# Mutating an antibody Fv against a glycoside hydrolase family 13 domain protein

The starting design was an antibody Fv modelled against a glycoside hydrolase family 13 domain protein from Verrucomicrobiota, with the heavy chain making most of the contact. Nothing here was measured: every structure and outcome is a computed prediction.

Target sequence, possibly a single domain of the protein: MAKQTEIPKKQAFRFTDPSAQSVQLVGDFTEWQKQAIPMHKGTGGVWTASVDLKPGMHHYLFIVDGEWCDDPECTLRVPNAYGGQNMVRKVV

Starting Fv: VH: QVQLQQSAAELARPGASVKMSCKASGYTFHSSLMHWIKQRPGQGLEWIGYIDFISGLTEYNQKFRDKTTLTADKSSSTAYMQLSSLTSEDSAVYYCARPYSNLIPFAYWGQGTLVTVSA VL: QAVVTQESALTTSPGETVTLTCRSSTGAVTEDHFANWVQEKPDHLFTGLIGGTSKRVPGVPARFSGSLIGDKAALTITGAQTEDEAIYFCALGYNSQQVFGGGTKLTVL

Predicted structure:
């Protein structure tokens, strides 16, 4: 249990927006905006980042050109305090 | 340019149910939620809950959990709210509202649907 | 249940700065309440102004700003205009619940 819980696993995040000029990954693992992770724009406007995350549930969102956005491909979601939802990444 | 078109006013008797609709059009930014809000004269606004067009998940104000049912049809961009077991306390104008972003939940509002419950 | 309290009415004049406040019965309003501000004009015309305490909806005039002042959320109108005469509601978040205040009627004379 402790050994599996402590072993981070590489997690890929994607956000598709050809018109965006910046995309950042934010979540409980980045202290939200404090240590936001810049994503890299690839072919077809697909932005990517990789993050090592321990097994468990991690809450996240994207910041797209300064706007806090849902991940439209994420269906696992939980309510947040500001009238919206956080996206959830389950790491097994 | 988000526009929300709500269904026509409803006149209902006590104990009945009504179902109203809210059709969204225009580009939506960064959130797939539809919120519902009640306004009674002299009572201000009460948040009822929301539905997510993508996941179908709902969140309710506990006061309304046994009164309301929220549903959505993603293909027609239409959300629905059903009110059950109507009483005079349910006479109000009901609004749908959509977010601009995750931080701004009540950016765009429909014109409201008046529900009148006759004695 | 939390109660959100606003001034019932305020009067200002064109060109003046006016501040509307939003108080929580549970204690000080913080960034974790994510204050929202909406405007109601005659015939049930609702428009979102501010969310997340200070973030303006695109297209909202820059004279509208949101902040925390002391233990309250605040909507400040810098240089009020006659068309700003309206009812203003705030909403505060509590554990995925949203609670609206009673609204402030702003008169601009």
């Amino acid at each position: 249990m402790a050994k599996q819980t402590e072993i981070p696993k590489k997690q890929a995040f994607r956000f598709t927006d050809p018109s965006a000029q910046s995309v950042q990954l934010v979540g409980d693992f980045t202290e939200w905006q404090k240590q936001a992770i810049p994503m890299h724009k690839g072919t077809g406007g697909v932005w990517t980042a990789s993050v090592d995350l321990k097994p468990g549930m991690h809450h996240y969102l994207f910041i797209v050109d300064g706007e806090w956005c849902d991940d439209p491909e994420c269906t696992l979601r939980v309510p947040n305090a500001y009238g919206g939802q956080n996206m959830v990444r389950k790491v097994v | 340019q988000v526009q929300l078109q709500q269904s026509a006013a409803e006149l209902a008797r006590p104990g009945a149910s009504v179902k109203m609709s809210c059709k969204a059009s225009g580009y939506t930014f960064h959130s797939s939620l539809m919120h519902w809000i009640k306004q009674r004269p002299g009572q201000g606004l009460e948040w009822i809950g929301y539905i997510d067009f993508i996941s179908g998940l709902t969140e309710y104000n506990q006061k309304f959990r046994d009164k309301t049912t929220l549903t959505a049809d993603k293909s027609s961009s239409t959300a629905y709210m059903q009110l059950s077991s109507l009483t005079s306390e349910d006479s109000a104008v009901y609004y749908c509202a959509r977010p601009y972003s995750n931080l701004i939940p009540f950016a765009y509002w429909g014109q409201g649907t008046l529900v009148t419950v006759s004695a | 249940q939390a109660v959100v309290t606003q001034e019932s009415a305020l009067t200002t004049s064109p060109g003046e700065t006016v501040t509307l406040t939003c108080r929580s019965s549970t204690g000080a309003v913080t960034e974790d309440h994510f204050a929202n501000w909406v405007q109601e004009k005659p015939d049930h015309l609702f428009t979102g102004l501010i969310g997340g305490t200070s973030k303006r909806v695109p297209g909202v005039p820059a004279r509208f700003s949101g902040s925390l002042i002391g233990d309250k959320a605040a909507l400040t109108i810098t240089g009020a205009q006659t068309e700003d005469e309206a009812i203003y509601f705030c909403a505060l978040g509590y554990n995925s619940q949203q609670v609206f205040g009673g609204g402030t009627k702003l008169t601009v004379l």

Numbering is sequential along each chain rather than by an antibody scheme, and binder residues are labelled heavy or light.

In CDR-H3, heavy N102 lay against target L61 and W68 and hydrogen-bonded to target W68, D70, N80 and Q85. Heavy D52 formed a salt bridge with target R77. Both chains gathered around target P79 to Q85, and light K55 paired with target E67.

## CDR-H1 and the neighbouring CDR-H2

The first variant, heavy H30->R, ranked better than the start. The histidine had rested on target C69 and shared a main-chain hydrogen bond with target D70. Arginine kept both and also reached target E67. A long, positive side chain plausibly suited this acidic patch, although no salt bridge appeared. This became the running best.

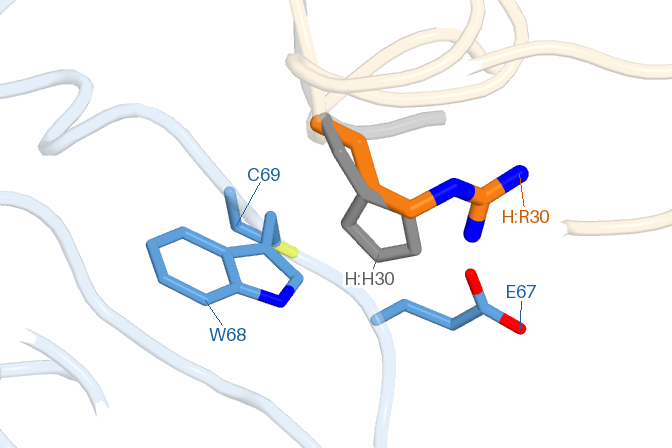
Heavy H30->R beside target E67, W68 and C69, with the old side chain gray, the new one orange and target residues blue. The close-ups each come from a single predicted structure, whose polar contacts are dashed; some don't hold up in repeat predictions, and the text doesn't count them.

Heavy F29->H together with heavy I54->L left the ranking about level. Heavy position 29 lost its contact with target F15, and the leucine kept target P72 but not R77. Those contacts seemed dispensable, though neither mutation was tested alone. The pair was not carried forward.

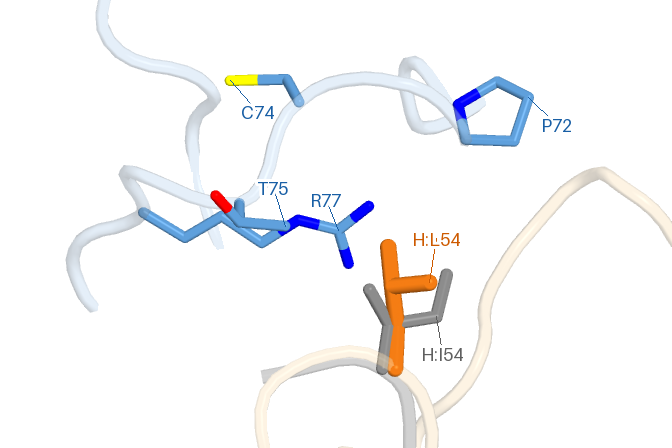
Heavy I54->L with target P72, C74, T75 and R77.

## CDR-L1 near target A81 and Y82

Light F34->I was predicted to be tolerated, without a gain. The phenyl ring had covered target A81 and Y82, whereas isoleucine met only Y82. An aromatic ring therefore looked optional here, but the running best kept it.

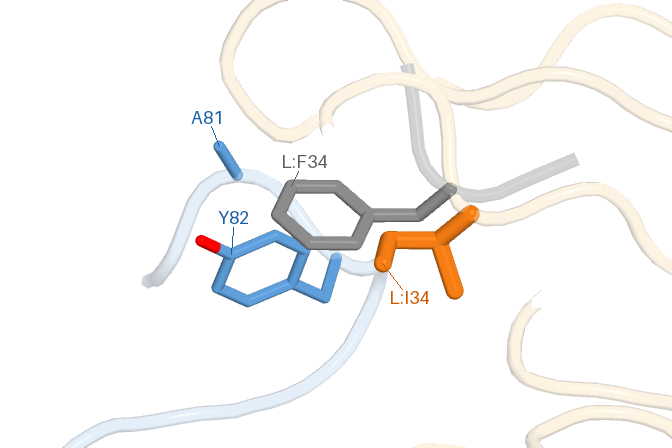
Light F34->I next to target A81 and Y82.

Light D32->G also made no appreciable difference to the ranking. The aspartate had only grazed target A81 and glycine made no lasting contact, so there was probably little to lose. The aspartate stayed.

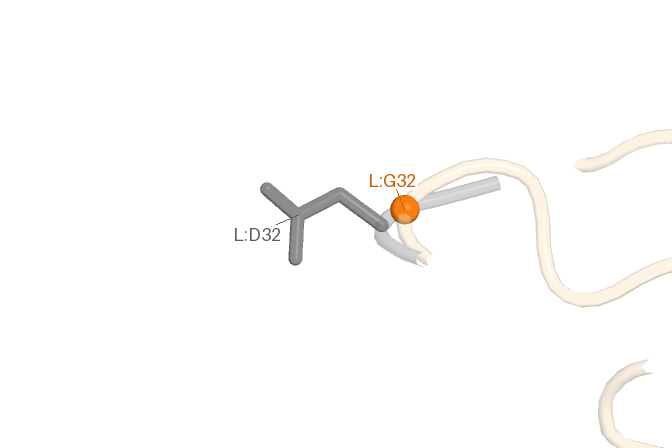
Light D32->G, with no target residue near enough to be drawn.

## CDR-H1 and the light-chain loops

Heavy S31->H ranked far worse than the running best and was dropped. Serine had sat at the edge of target D70, while histidine leaned on target C69. Nearby, heavy R30 picked up target F15 and a salt bridge to target D17, heavy F29 lost target F15, and light K55 lost its salt bridge with target E67. Changes so widespread suggest that the larger ring could be accommodated only by shifting the surrounding interface.

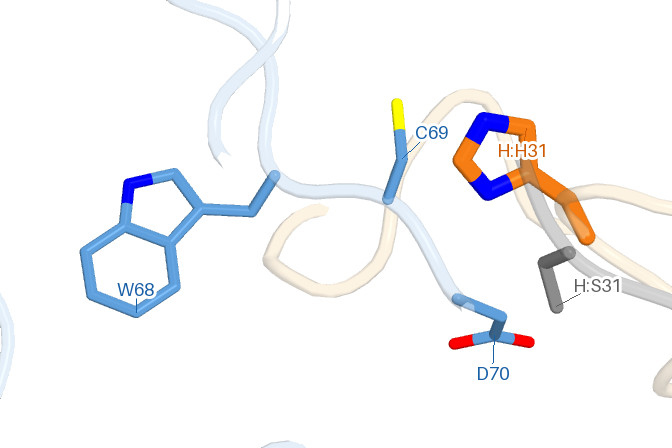
Heavy S31->H alongside target W68, C69 and D70.

Light T53->M was predicted to boost binding. Neither threonine nor methionine at this CDR-L2 position touched the target consistently, so the contacts do not explain the gain. The mutation joined heavy H30->R in the running best.

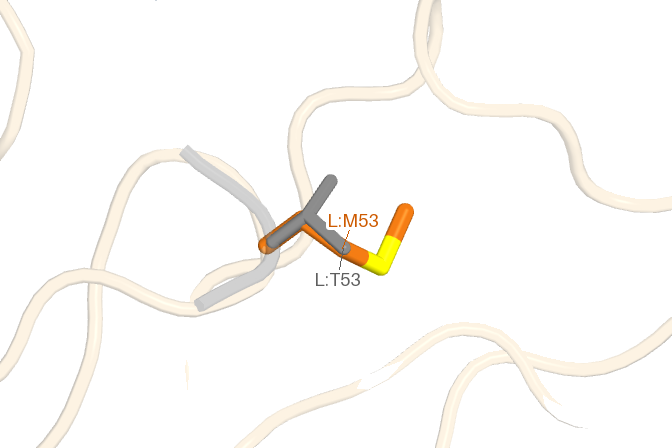
Light T53->M, with no target residue within drawing range.

Combining heavy S32->G with light G93->L gave a comparable predicted binder. Heavy position 32 exchanged a hydrogen bond to target R77 for a backbone one to target D70. The light-chain leucine settled against target Y82 and G83, where glycine had merely brushed target A81. Heavy Y50 gained hydrogen bonds to target G84 and Q85, but heavy L33 lost its hold on those residues, and heavy R30 left target E67. Gains and losses may have cancelled, and neither mutation was kept.

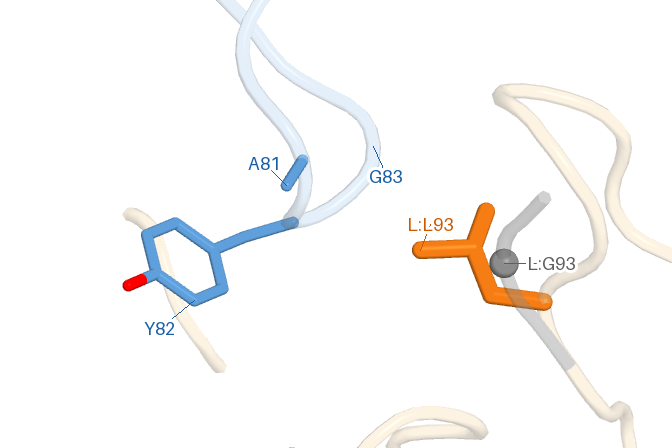
Light G93->L with target A81, Y82 and G83.

Light D32->G came up again, now alongside light M53, and again ranked about the same. Neither residue had a persistent target contact in this background. Heavy R30 lost its contact with target E67 at no evident cost, a caution against crediting that contact alone for the arginine's benefit. The running best was unchanged.

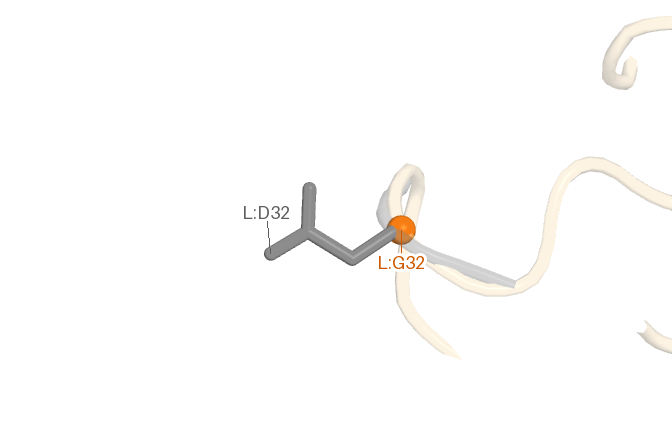
Light D32->G, shown without target residues because none lies close enough.

## Heavy-chain loops along target D70 to Q85

With heavy L33->I and heavy L57->N together, the modelled interface improved. Heavy L33 had touched target G84 and Q85, and isoleucine kept only G84. Heavy L57 had simply lain against target R77, whereas asparagine hydrogen-bonded to that residue's backbone and to target Q85, against which it also nestled.

Around them, heavy S32 gained a backbone hydrogen bond to target D70, heavy Y50 reached target G83 and bonded to the backbone of target G84, and heavy D52 lost contact with target Q85. An amide can both donate and accept hydrogen bonds, which leucine cannot, so the asparagine is an appealing explanation. No variant separated the two mutations, however, and the credit belongs to the pair. Both entered the running best.

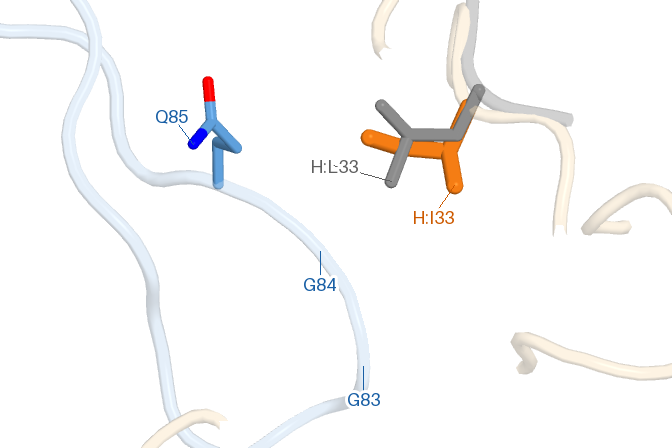
Heavy L33->I facing target G83, G84 and Q85.

Heavy S31->G gave a poorer predicted binder and was set aside. Glycine skimmed target D70 just as serine had, so the contacts offer no explanation. One possibility is that the extra backbone freedom of glycine left CDR-H1 less well set in its binding shape.

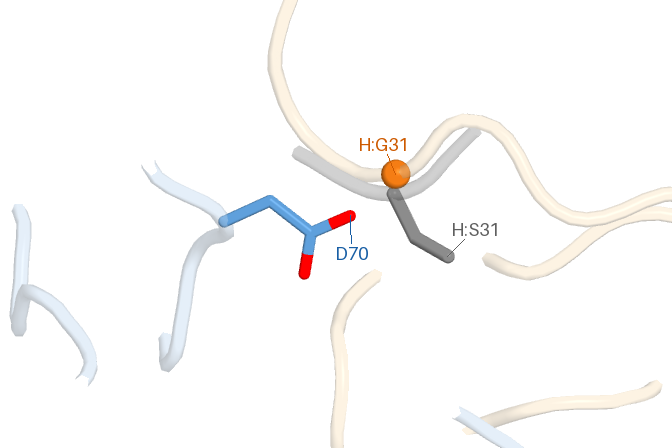
Heavy S31->G near target D70.

Heavy S31->Q was likewise predicted to diminish binding. Glutamine made only glancing contact with target W68, C69 and D70. Heavy R30 gained target F15, but heavy S32 lost its backbone hydrogen bond to target D70. The longer side chain apparently disturbed its neighbours without finding a firm partner, and serine was retained.

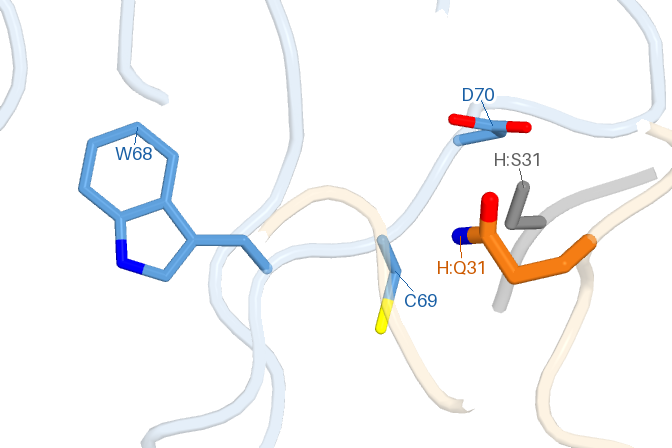
Heavy S31->Q with target W68, C69 and D70.

The pairing of heavy E59->V and heavy P105->M ranked on a par with the running best. Valine touched target P79 as glutamate had, while methionine met target Y82 in place of proline's contact with target G83. Heavy H35 and Y50 also lost target G83, including the histidine's hydrogen bond to its backbone. In return, heavy S101 hydrogen-bonded to target E67, heavy I54 reached target T75 and heavy D52 regained target Q85. This looked like an even trade, and it was not adopted.

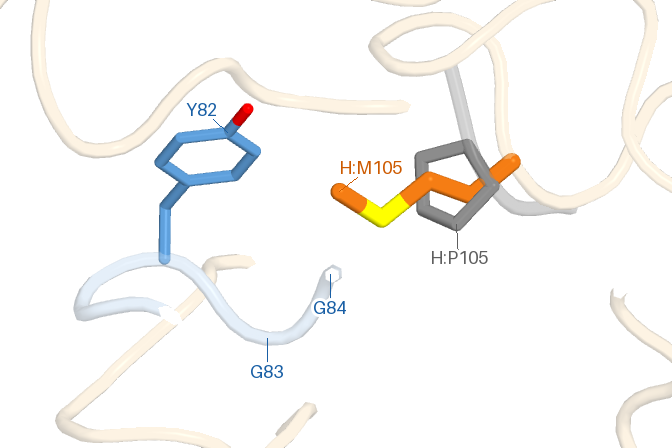
Heavy P105->M beside target Y82, G83 and G84.

The modelled interface deteriorated with heavy D52->T. Aspartate had lain against target R77 and formed a salt bridge with it. Threonine instead touched and hydrogen-bonded to target Q85, which heavy I33 now contacted too. Heavy S32 lost its bond to target D70, and heavy Y50 lost its contact with target G83 and its bond to target G84. A neutral hydroxyl probably could not replace a carboxylate opposite the arginine, though the secondary losses may have contributed. The aspartate remained.

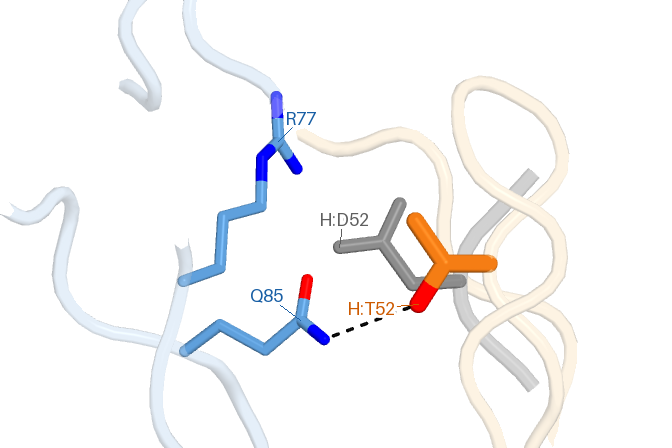
Heavy D52->T with target R77 and Q85.

## CDR-L1 and CDR-L2

Light F34->D was predicted to be tolerated and was not taken further. Like isoleucine earlier, aspartate kept target Y82 and gave up target A81. Since aromatic, aliphatic and acidic residues all ranked similarly, this position appeared to place few demands on side-chain chemistry.

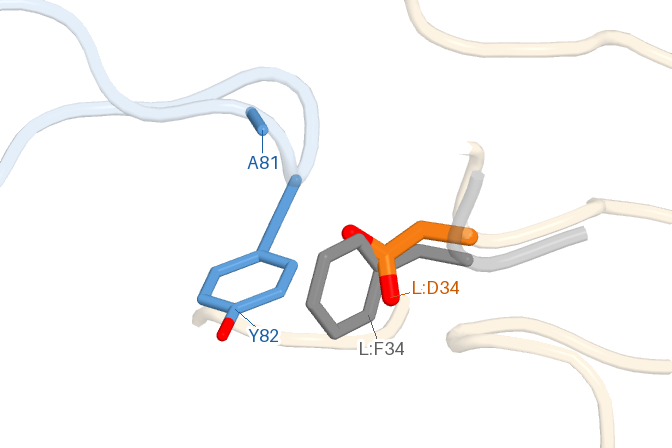
Light F34->D next to target A81 and Y82.

Light K55->Y produced no real change in rank. Lysine had supplied a salt bridge to target E67 and a hydrogen bond to the backbone of target G66, while tyrosine only brushed target W68. Salt bridges can be worth little once the cost of shedding water is paid, which may be why this one seemed more expendable than the one at heavy D52. The running best kept lysine.

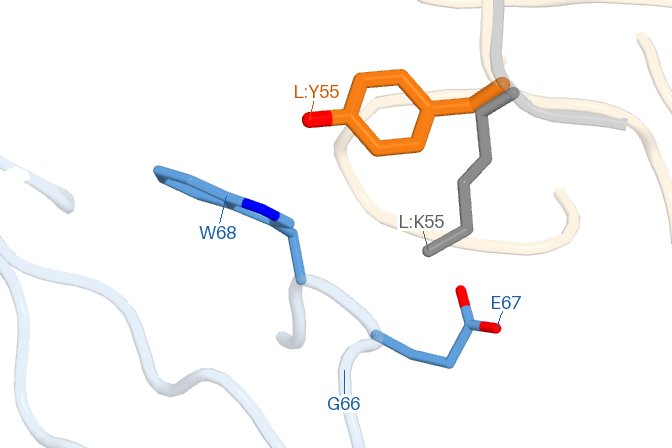
Light K55->Y near target G66, E67 and W68.

## CDR-H1 opposite target D70

Heavy I33->Y ranked about the same as the running best. Isoleucine had contacted only target G84. Tyrosine spread across target D70, G84 and Q85, hydrogen-bonding to D70 and the Q85 backbone. Meanwhile heavy S32 lost its bond to target D70, and heavy S55 lost its contact with target R77 and its bond to target Q85. The ring seems to have gained its interactions at its neighbours' expense, and it was not kept.

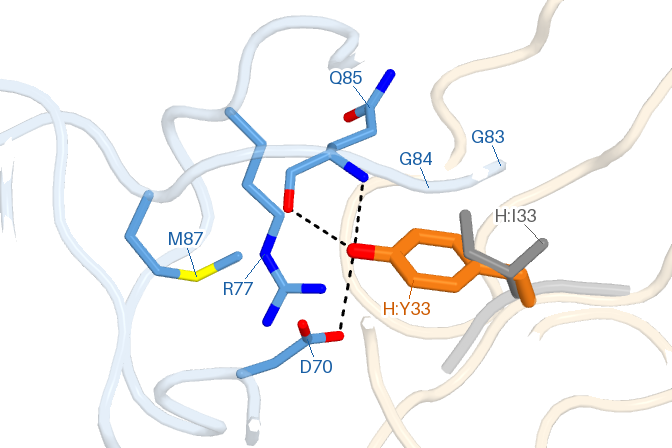
Heavy I33->Y among target D70, R77, G83, G84, Q85 and M87.

Heavy S31->K was predicted to be severely damaging and was discarded. Lysine turned serine's faint contact with target D70 into a salt bridge, and heavy R30 formed another with target D17. However, heavy S32 lost its backbone bond to target D70, heavy I54 left target P72, and heavy N102 lost its hydrogen bond to target N80. The new charge pairs probably came at the price of a poorer fit across the heavy-chain loops.

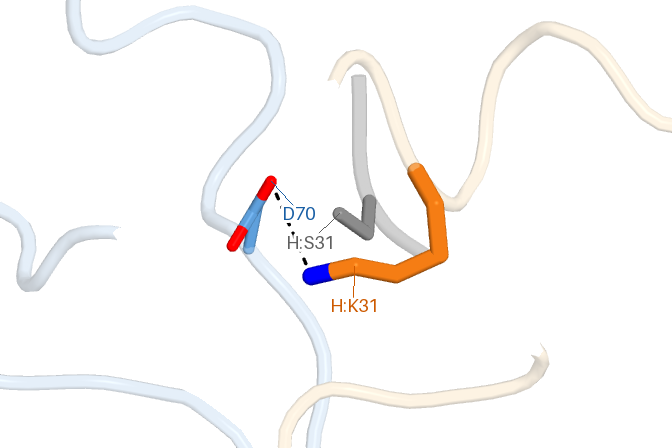
Heavy S31->K opposite target D70.

## The whole interface

The best design overall carried heavy H30->R, heavy L33->I, heavy L57->N and light T53->M. It ranked far better than the start, and its interface was predicted with confidence.

Final Fv: VH: QVQLQQSAAELARPGASVKMSCKASGYTFRSSIMHWIKQRPGQGLEWIGYIDFISGNTEYNQKFRDKTTLTADKSSSTAYMQLSSLTSEDSAVYYCARPYSNLIPFAYWGQGTLVTVSA VL: QAVVTQESALTTSPGETVTLTCRSSTGAVTEDHFANWVQEKPDHLFTGLIGGMSKRVPGVPARFSGSLIGDKAALTITGAQTEDEAIYFCALGYNSQQVFGGGTKLTVL

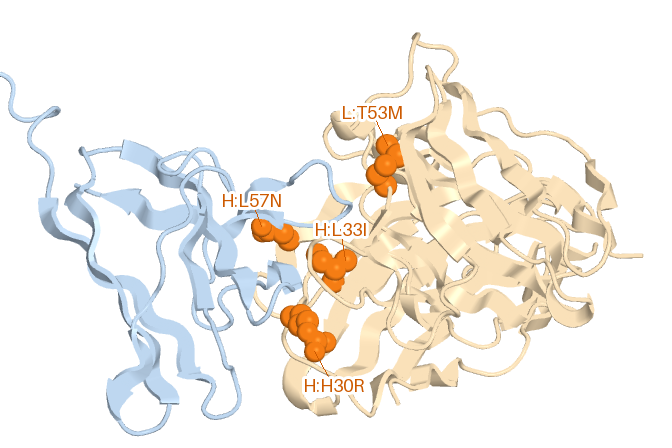
The final complex, with the target pale blue, the binder pale orange and the side chains that differ from the start as orange spheres.

The predictions favored a largely polar heavy-chain surface against this target. Near target E67 to D70, that meant arginine over histidine at heavy position 30. Around target R77 and Q85, it meant an acidic aspartate at heavy 52, plus asparagine at heavy 57 combined with isoleucine at heavy 33. Heavy N102, H35 and Y50 supplied much of the remaining hydrogen bonding, and heavy L103 lay against target W68 and Y82, but their importance is inferred from structure alone because none was mutated.

The light chain was more permissive at the sites tested. Light positions 32, 34 and 55 accepted quite different side chains, while methionine was favored at light 53 without any steady target contact.

The changes to avoid, by these predictions, were removing the charge opposite target R77 and replacing heavy S31. That position appeared to need a small side chain: glycine and glutamine ranked worse than serine, and histidine and lysine far worse. Even a new salt bridge did not ensure better predicted binding when neighbouring residues lost their own contacts.